# Tuning a minibinder against DsbD

A proline, the second of two in a row, sits in a target loop where a hydrophobic patch meets a group of acidic side chains. The target is the thiol:disulfide interchange protein DsbD from Bacteroidales, possibly just one domain of it, and the binder is a helical miniprotein of 67 residues.

Target sequence: MKRLLILTAILTLMVGAANSQVLKPVKWQISFKKVSEGVYDIICKATIESGWHLYDTKLPENGPLPTTFNLDEDETKDIELVGEFKATTEAKTEKSEAFNMELKYFEGTVTFVQRVKLKKDKAKLVGYVEYMSCSGGQCIPPAEEEFEFELTK

Starting binder: EPEFKSWRDLKIRLEDFFYELEEENELSDEKANDLFLQMWKAFRALQAGDITYKEYLEIMERLAAEQ

Predicted starting complex, target first:
Amino acid sequence: MKRLLILTAILTLMVGAANSQVLKPVKWQISFKKVSEGVYDIICKATIESGWHLYDTKLPENGPLPTTFNLDEDETKDIELVGEFKATTEAKTEKSEAFNMELKYFEGTVTFVQRVKLKKDKAKLVGYVEYMSCSGGQCIPPAEEEFEFELTK
Amino acid sequence: EPEFKSWRDLKIRLEDFFYELEEENELSDEKANDLFLQMWKAFRALQAGDITYKEYLEIMERLAAEQ
């Protein structure tokens, strides 16, 4: 009981603490492209350090964190997600010893796209791509790549 | 007491707890990776509905005590 309360208190107290990671094997370039009036594609290009794997958007349960596109609900109003967040190239498959399962992943470079639609003439889009990467049996805890755009119809 | 607000909040708490344990116990890279993978697998099992939140917390307590 005392240990459980201590662990719970530690976890609660650490909410919002800066998550400092020195090793960053994945670099992102996140931009947008207007498709039509009020419709944009958010283009998320990852450059992956040699020997590292970035995981796809759909993975088996109990695997690493899939790569996801997320809106900051407090900062983003008037934006609707359209369709799936997905890569523009096919993933490779590895048999992961760390997770004892087959996982879909990318090496080198990969571009993911999320279509969005504006509900008003002008909208602020604040969000992040959340992802996980591994090299062999070593995995880095999940990381977030934040972005902020002002978009117009 | 509410269990947790969101999966993102719980994930961030797990990460913060992991880094605290790594630092306090001066874990080697190998031990740190093993600890993280066990913590992460418990978190994913909770998300999948394979274990309860109580069972998740018990696993986390055990992992911390083993360091």
């Amino acid at each position: 009981m005392k240990r459980l309360l201590i662990l719970t208190a530690i976890l609660t107290l650490m909410v919002g603490a800066a998550n400092s990671q020195v090793l960053k094997p994945v670099k992102w370039q996140i931009s947008f492209k207007k498709v039509s009036e009020g419709v944009y594609d958010i283009i998320c290009k990852a450059t992956i350090e040699s020997g590292w794997h970035l995981y796809d958007t759909k993975l088996p349960e109990n695997g690493p964190l899939p790569t996801t596109f997320n809106l900051d609900e407090d900062e983003t109003k008037d934006i609707e997600l359209v369709g799936e967040f997905k890569a523009t190239t096919e993933a490779k498959t590895e048999k992961s010893e760390a997770f004892n399962m087959e996982l879909k992943y990318f090496e080198g470079t990969v571009t993911f796209v999320q279509r969005v639609k504006l509900k008003k003439d002008k909208a602020k889009l604040v969000g992040y791509v959340e992802y996980m990467s591994c090299s062999g049996g070593q995995c880095i805890p999940p990381a977030e790549e934040e972005f902020e755009f002002e978009l117009t119809k | 007491e509410p269990e947790f607000k969101s999966w993102r909040d719980l994930k961030i708490r797990l990460e913060d707890f992991f880094y605290e344990l790594e630092e306090e116990n001066e874990l080697s890279d190998e031990k740190a990776n093993d600890l993280f993978l066990q913590m992460w697998k418990a978190f994913r099992a909770l998300q999948a509905g394979d274990i309860t939140y109580k069972e998740y917390l018990e696993i986390m307590e055990r992992l911390a005590a083993e360091q």

Every structure and binding outcome described here comes from computational prediction, not measurement. Each candidate carries one replacement and is compared with its parent, the best design up to that point.

## R13M

Q: Binder Arg13, in helix 1, rests against target Val15. Is R13M predicted to be an improvement over the parent?

A: No, it is on par, and the parent stays. Met13 finds no steady contact and the binder's pose shifts, so the arginine's contact probably contributes little.

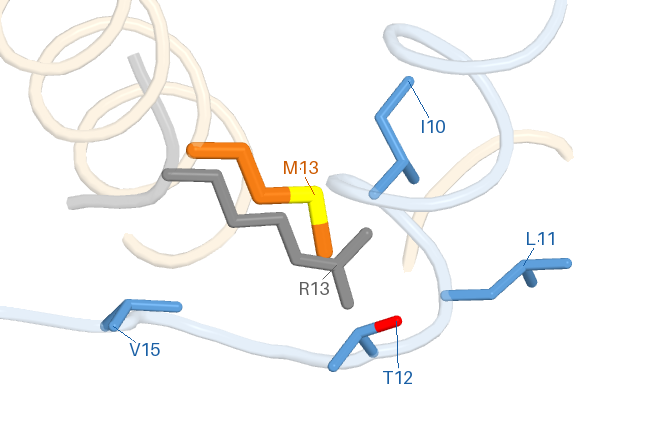
R13M near target Ile10, Leu11, Thr12 and Val15, with the old side chain gray, the new one orange and target residues blue. Here and below, any dashes link polar atoms that lie close in one sampled model; the text follows the consensus of the predictions, so the two can differ.

## F36V

Q: Binder Phe36, in helix 2, lies against target Met132, Pro141 and Pro142. Is the F36V candidate better, worse or the same for predicted binding?

A: Far worse, and it is dropped. The binder can no longer be placed on the target with confidence. Valine is probably too short to cover the methionine and proline surface that the ring spans.

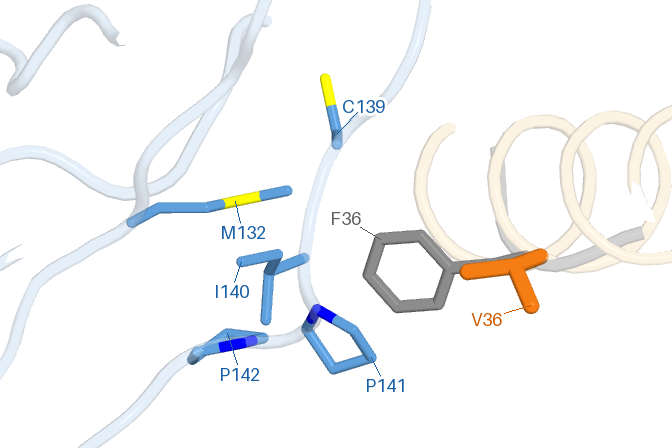
F36V laid onto the parent's pose, with target Met132, Cys139, Ile140, Pro141 and Pro142.

## E15N

Q: Binder Glu15, in helix 1, only grazes target Asn19, Pro141 and Pro142. Is it true, as a colleague thinks, that E15N weakens predicted binding?

A: No, it is predicted to bind more strongly and becomes the parent. Asn15 hydrogen-bonds to the backbone of target Pro142. Binder Phe36 gains contact with target Cys139, while binder Lys11 leaves Pro142. The benefit may come from the new bond or from removing a negative charge near an acidic surface.

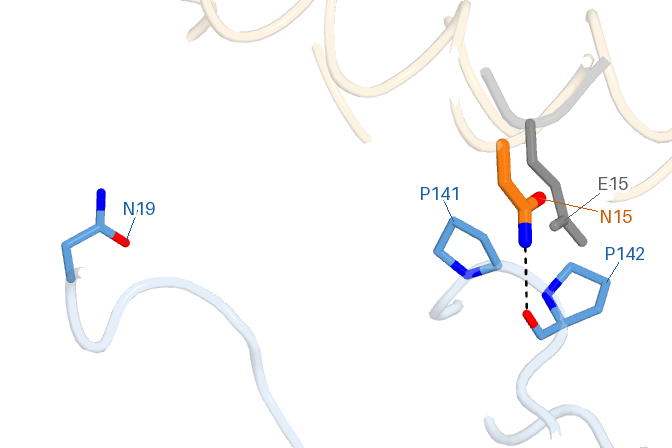
E15N with target Asn19, Pro141 and Pro142.

## K11Q

Q: Binder Lys11, in helix 1, lies along target Glu130 and forms a salt bridge with it. If K11Q were adopted, would it be worth keeping?

A: No, predicted binding declines sharply. Gln11 hydrogen-bonds to Glu130 and touches target Pro142, but the salt bridge is gone, as is one between binder Arg8 and target Glu146. A neutral hydrogen bond seems a poor substitute for positive charge here.

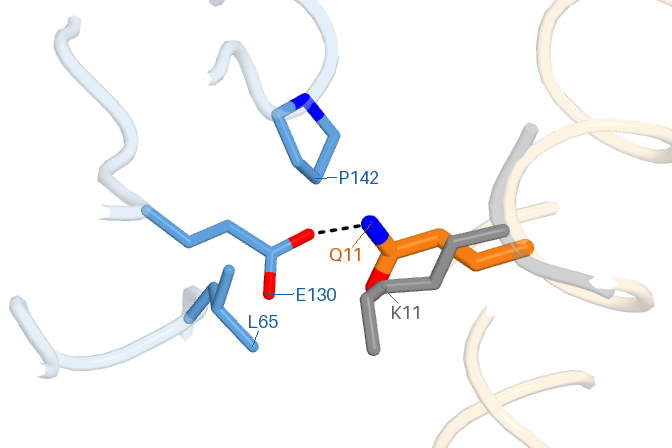
K11Q with target Leu65, Glu130 and Pro142.

## F36Y

Q: Binder Phe36 now nestles among target Met132, Cys139, Ile140, Pro141 and Pro142. Is F36Y an improvement over the parent?

A: No, it is a large step backward in the predictions, with no reliable binding pose. Tyrosine adds only a hydroxyl, which this largely nonpolar pocket may have no room or partner for. Together with the valine result, this suggests a close fit around phenylalanine, which stays.

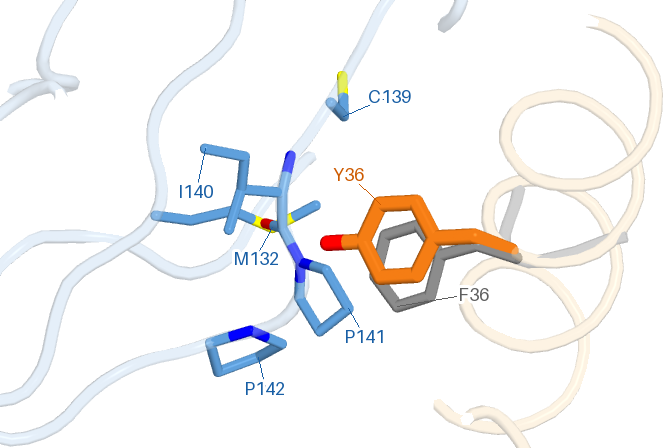
F36Y laid onto the parent's pose, with target Met132, Cys139, Ile140, Pro141 and Pro142.

## N15Y

Q: Binder Asn15 hydrogen-bonds to the backbone of target Pro142. Is the N15Y candidate expected to bind better than the parent, worse or the same?

A: Much worse, so Asn15 remains. The modelling settles on no trustworthy arrangement, leaving no contacts to inspect. A bulky aromatic ring plausibly cannot fit between helix 1 and the target's proline pair.

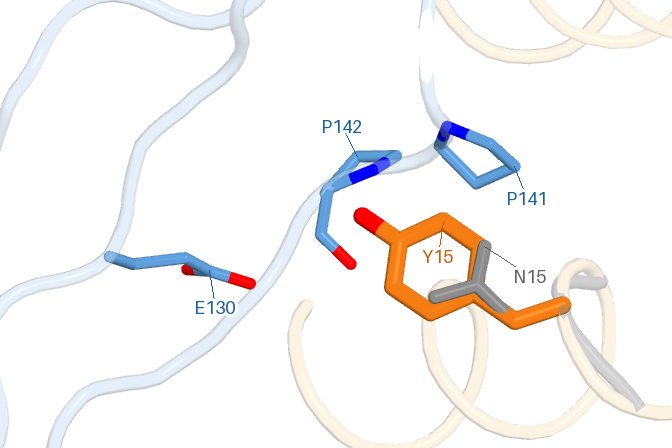
N15Y laid onto the parent's pose, with target Glu130, Pro141 and Pro142.

## K11R

Q: Binder Lys11 pairs with target Glu130. A colleague expects the K11R candidate to bind more poorly than the parent. Do the predictions agree?

A: No, modelled binding is stronger, and K11R is carried forward. Arg11 keeps the salt bridge and also leans on target Pro142. Glutamine reaches that proline too, yet fares badly, so arginine's likely advantage is that it adds packing while retaining the charge.

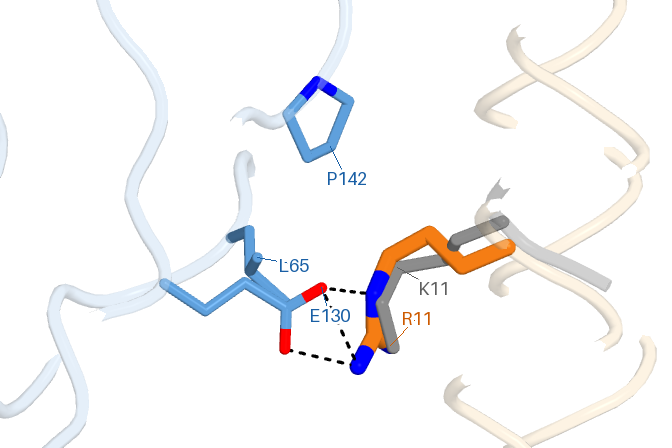
K11R with target Leu65, Glu130 and Pro142.

## F18L

Q: Binder Phe18, in helix 1, sits against target Pro141. Would F18L be worth keeping for binding purposes?

A: No, computed binding declines. Leu18 scarcely reaches Pro141, binder Tyr19 loses its contact with that proline, and binder Lys41 loses its hydrogen bond to the backbone of target Ala98. Aromatic faces pair well with proline rings, and the smaller leucine probably seats the binder less securely.

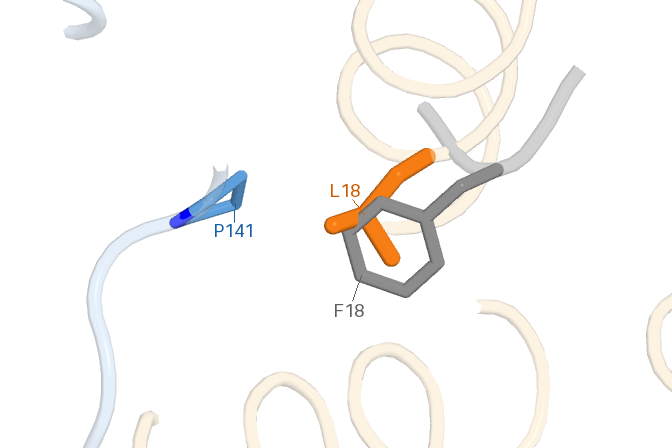
F18L with target Pro141.

## N15L

Q: The amide of binder Asn15 bonds to the backbone of target Pro142. Does N15L improve on the parent?

A: No, predicted binding is on par, and Asn15 stays. Leu15 rests on Pro142, although its side chain cannot form a hydrogen bond. That bond therefore looks replaceable, and the earlier gain from E15N may owe more to losing the negative charge. A neutral side chain of moderate size seems to suffice.

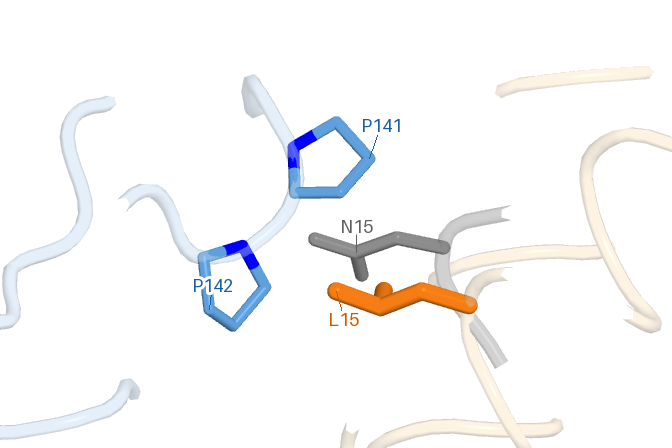
N15L with target Pro141 and Pro142.

## W40I

Q: Binder Trp40, in helix 2, contacts target Leu65, Phe99, Met132 and Pro142, and hydrogen-bonds to the backbone of Gly63. Is W40I better, worse or the same for predicted binding?

A: Far better, and this candidate becomes the parent. Ile40 gives up the hydrogen bond but keeps the same hydrophobic partners. Binder Phe43 now reaches target Leu65, and binder Arg11 meets target Glu144. Binder Arg8 trades its hydrogen bond to target Tyr128 for a salt bridge with Asp72. These scattered gains suggest that the large indole keeps the surfaces from settling together.

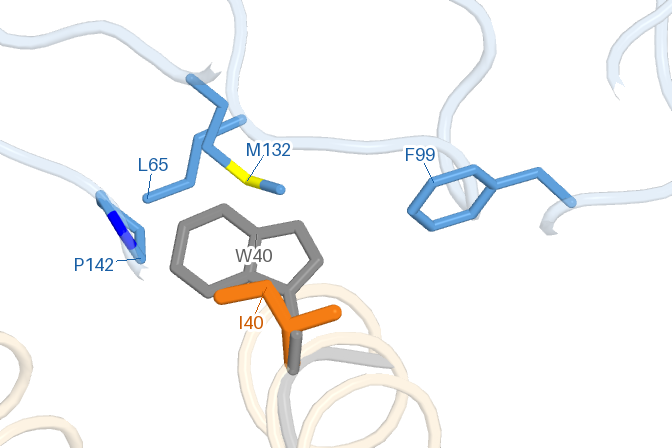
W40I, the old binder laid onto the new pose, with target Leu65, Phe99, Met132 and Pro142.

## R8K

Q: Binder Arg8, in helix 1, forms salt bridges with target Asp72, Glu144 and Glu146, and lies against Tyr128 and Glu144. Is a colleague right that R8K lowers predicted affinity?

A: Yes, by a wide margin, so Arg8 stays. Lys8 keeps the packing but pairs only with Glu146. Binder Arg11 stops packing against Glu144 and gains a hydrogen bond to the backbone of target Pro142. Charge alone appears insufficient: arginine's broad guanidinium group can link carboxylates that lysine's compact tip cannot span.

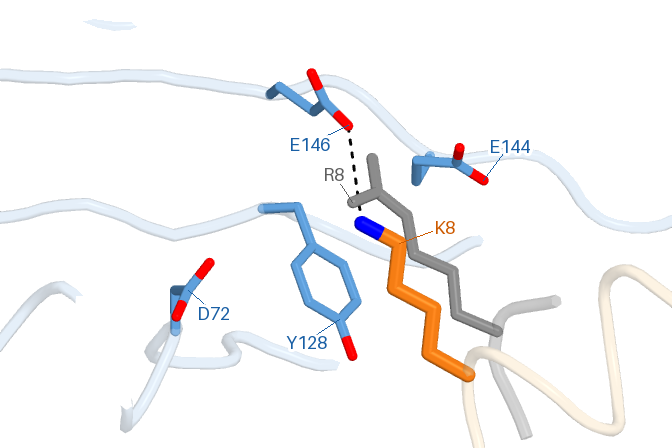
R8K with target Asp72, Tyr128, Glu144 and Glu146.

## L37F

Q: Binder Leu37, in helix 2, fits against target Ala98, Phe99 and Cys139. If L37F were adopted, would it earn its place?

A: No, expected binding falls steeply. Phe37 touches the same residues, but binder Ile40 parts from target Pro142, and binder Arg44 no longer rests on target Pro64. The larger ring may wedge helix 2 away from the site.

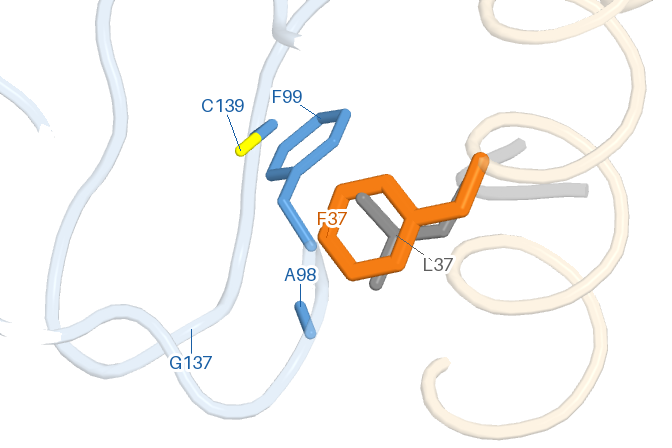
L37F with target Ala98, Phe99, Gly137 and Cys139.

## L37A

Q: With binder Leu37 still against target Ala98, Phe99 and Cys139, is L37A an improvement over the parent?

A: No, it is a predicted step backward, though a smaller one than L37F. Ala37 retains Ala98 and Phe99 but misses Cys139. Binder Phe36 loses target Cys139 and Ile140, and binder Ile40 loses target Pro142. A new hydrogen bond from binder Lys41 to the Phe99 backbone apparently cannot compensate. Leucine stays, and its intermediate size seems to match the space.

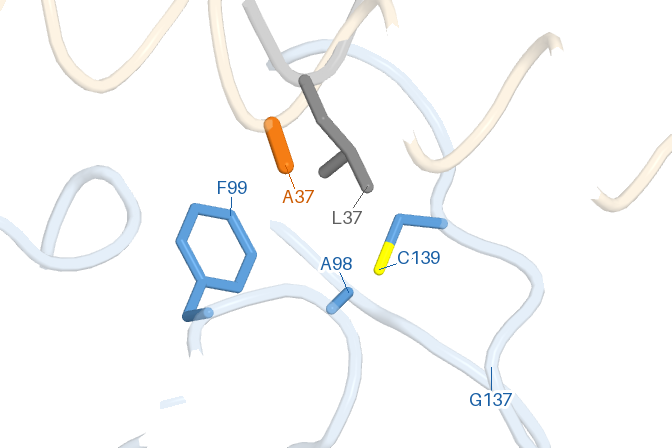
L37A with target Ala98, Phe99, Gly137 and Cys139.

## D16Y

Q: Binder Asp16, in helix 1, just brushes target Leu13. Does D16Y leave modelled binding better, worse or the same?

A: About the same, and the parent is unchanged. Tyr16 has no lasting target contact, although binder Arg11 picks up a hydrogen bond to the backbone of target Pro142. Position 16 probably lies outside the working interface.

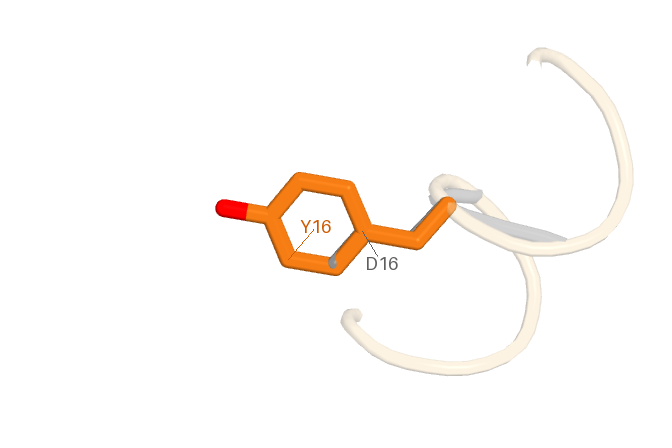
D16Y, with the old binder laid onto the new pose and no target residue close enough to draw.

## D50N

Q: Binder Asp50, in a loop, lies near target Glu61, which is also negative. A colleague suspects that D50N weakens binding. Is that so?

A: No, predicted binding is comparable, and the parent stays. Asn50 replaces the like-charge encounter with a hydrogen bond to target Glu61. That looks favorable, and the contacts do not explain why it brings no clear gain.

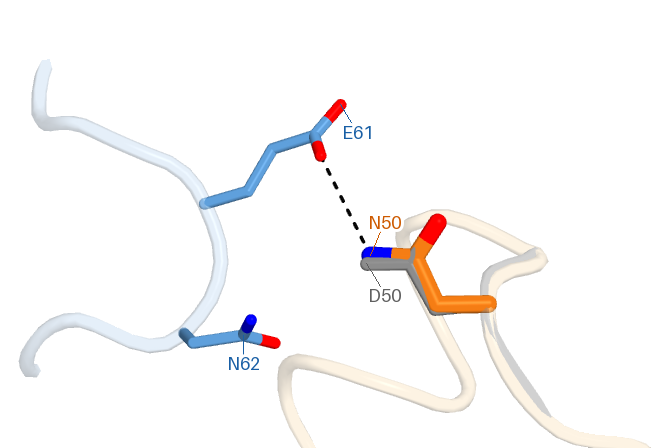
D50N, the old binder laid onto the new pose, with target Glu61 and Asn62.

## A48Q

Q: Binder Ala48, in helix 2, touches target Glu61. Would A48Q be worth adopting?

A: Not especially; computed binding barely changes, and Ala48 remains. Gln48 keeps that contact and hydrogen-bonds to the backbone of target Asn62. However, binder Arg11 loses target Leu65, and binder Arg44 loses its bond to the backbone of target Glu61. The gain and losses may cancel.

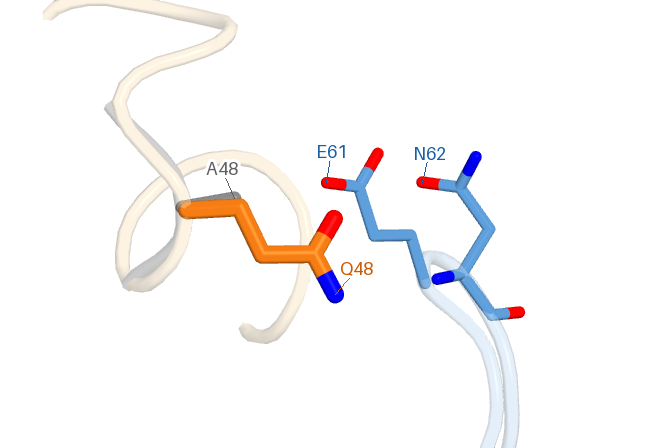
A48Q with target Glu61 and Asn62.

## N33H

Q: Binder Asn33, in helix 2, hydrogen-bonds to the backbones of target Gly137 and Cys139 and lies against Gln138. Is N33H an improvement?

A: No, it is predicted to be a step backward and is dropped. His33 keeps Gln138 and the Cys139 bond but loses Gly137. Binder Arg8 also loses its bridge to target Asp72, and binder Phe36 its contact with Cys139. The small amide probably matches this loop's backbone better than an imidazole ring does.

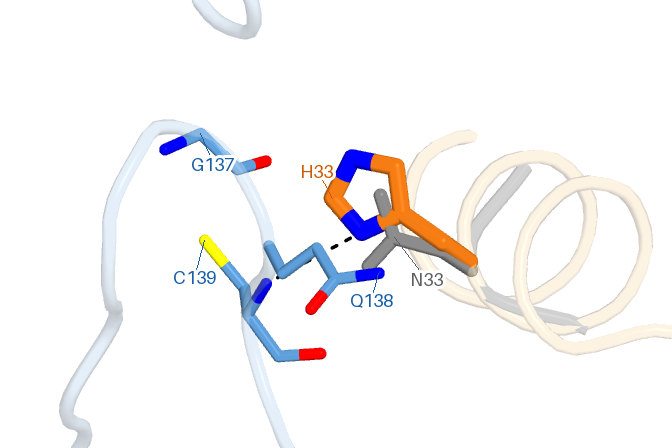
N33H with target Gly137, Gln138 and Cys139.

## D16N

Q: Binder Asp16 makes only glancing contact with target Leu13. Is the D16N candidate predicted to be better, worse or the same?

A: Much the same, so Asp16 stays. Asn16 has no consistent partner on the target. Neither neutralizing this side chain nor enlarging it matters much, as expected of a peripheral position.

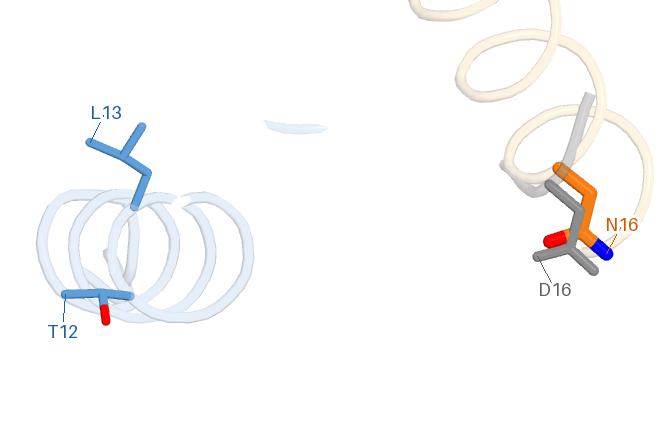
D16N with target Thr12 and Leu13.

## The resulting design

The best design overall carries K11R/E15N/W40I. It is predicted to bind far better than the start, and its interface is modelled with confidence.

Final binder: EPEFKSWRDLRIRLNDFFYELEEENELSDEKANDLFLQMIKAFRALQAGDITYKEYLEIMERLAAEQ

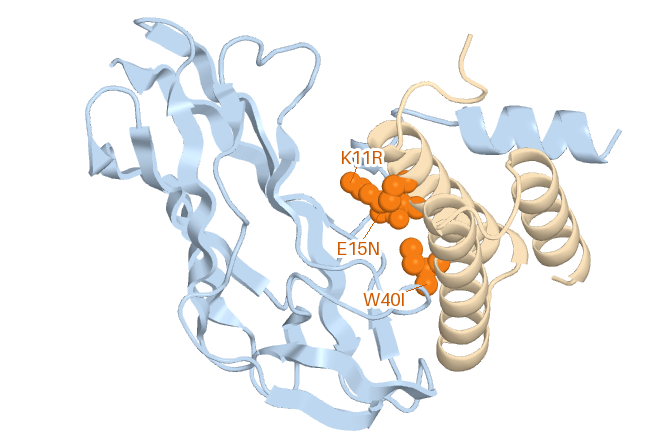
The whole final complex, with the target pale blue, the binder pale orange and the K11R/E15N/W40I side chains as orange spheres.

## What this target wants from a binder

On binder helix 1, the predictions favor arginine at positions 8 and 11, facing target Asp72, Glu130, Glu144 and Glu146. Lysine does less well at either position, and glutamine at 11 is very costly. Beside the target's proline pair, they favor a neutral, medium-sized residue at 15, either asparagine or leucine, and phenylalanine over leucine at 18.

On binder helix 2, they favor closely fitted hydrophobic side chains: Phe36, Leu37 and Ile40 cover the patch around target Phe99, Met132 and Pro142, while binder Asn33 holds the neighboring loop by its backbone. The changes to avoid are extra bulk, as with tyrosine at 15 or 36, histidine at 33, phenylalanine at 37 or tryptophan at 40, and shrinking 36 or 37. The replacements tried at binder positions 13, 16, 48 and 50 make little difference, so predicted binding appears to rest mainly on a snug hydrophobic center flanked by arginines.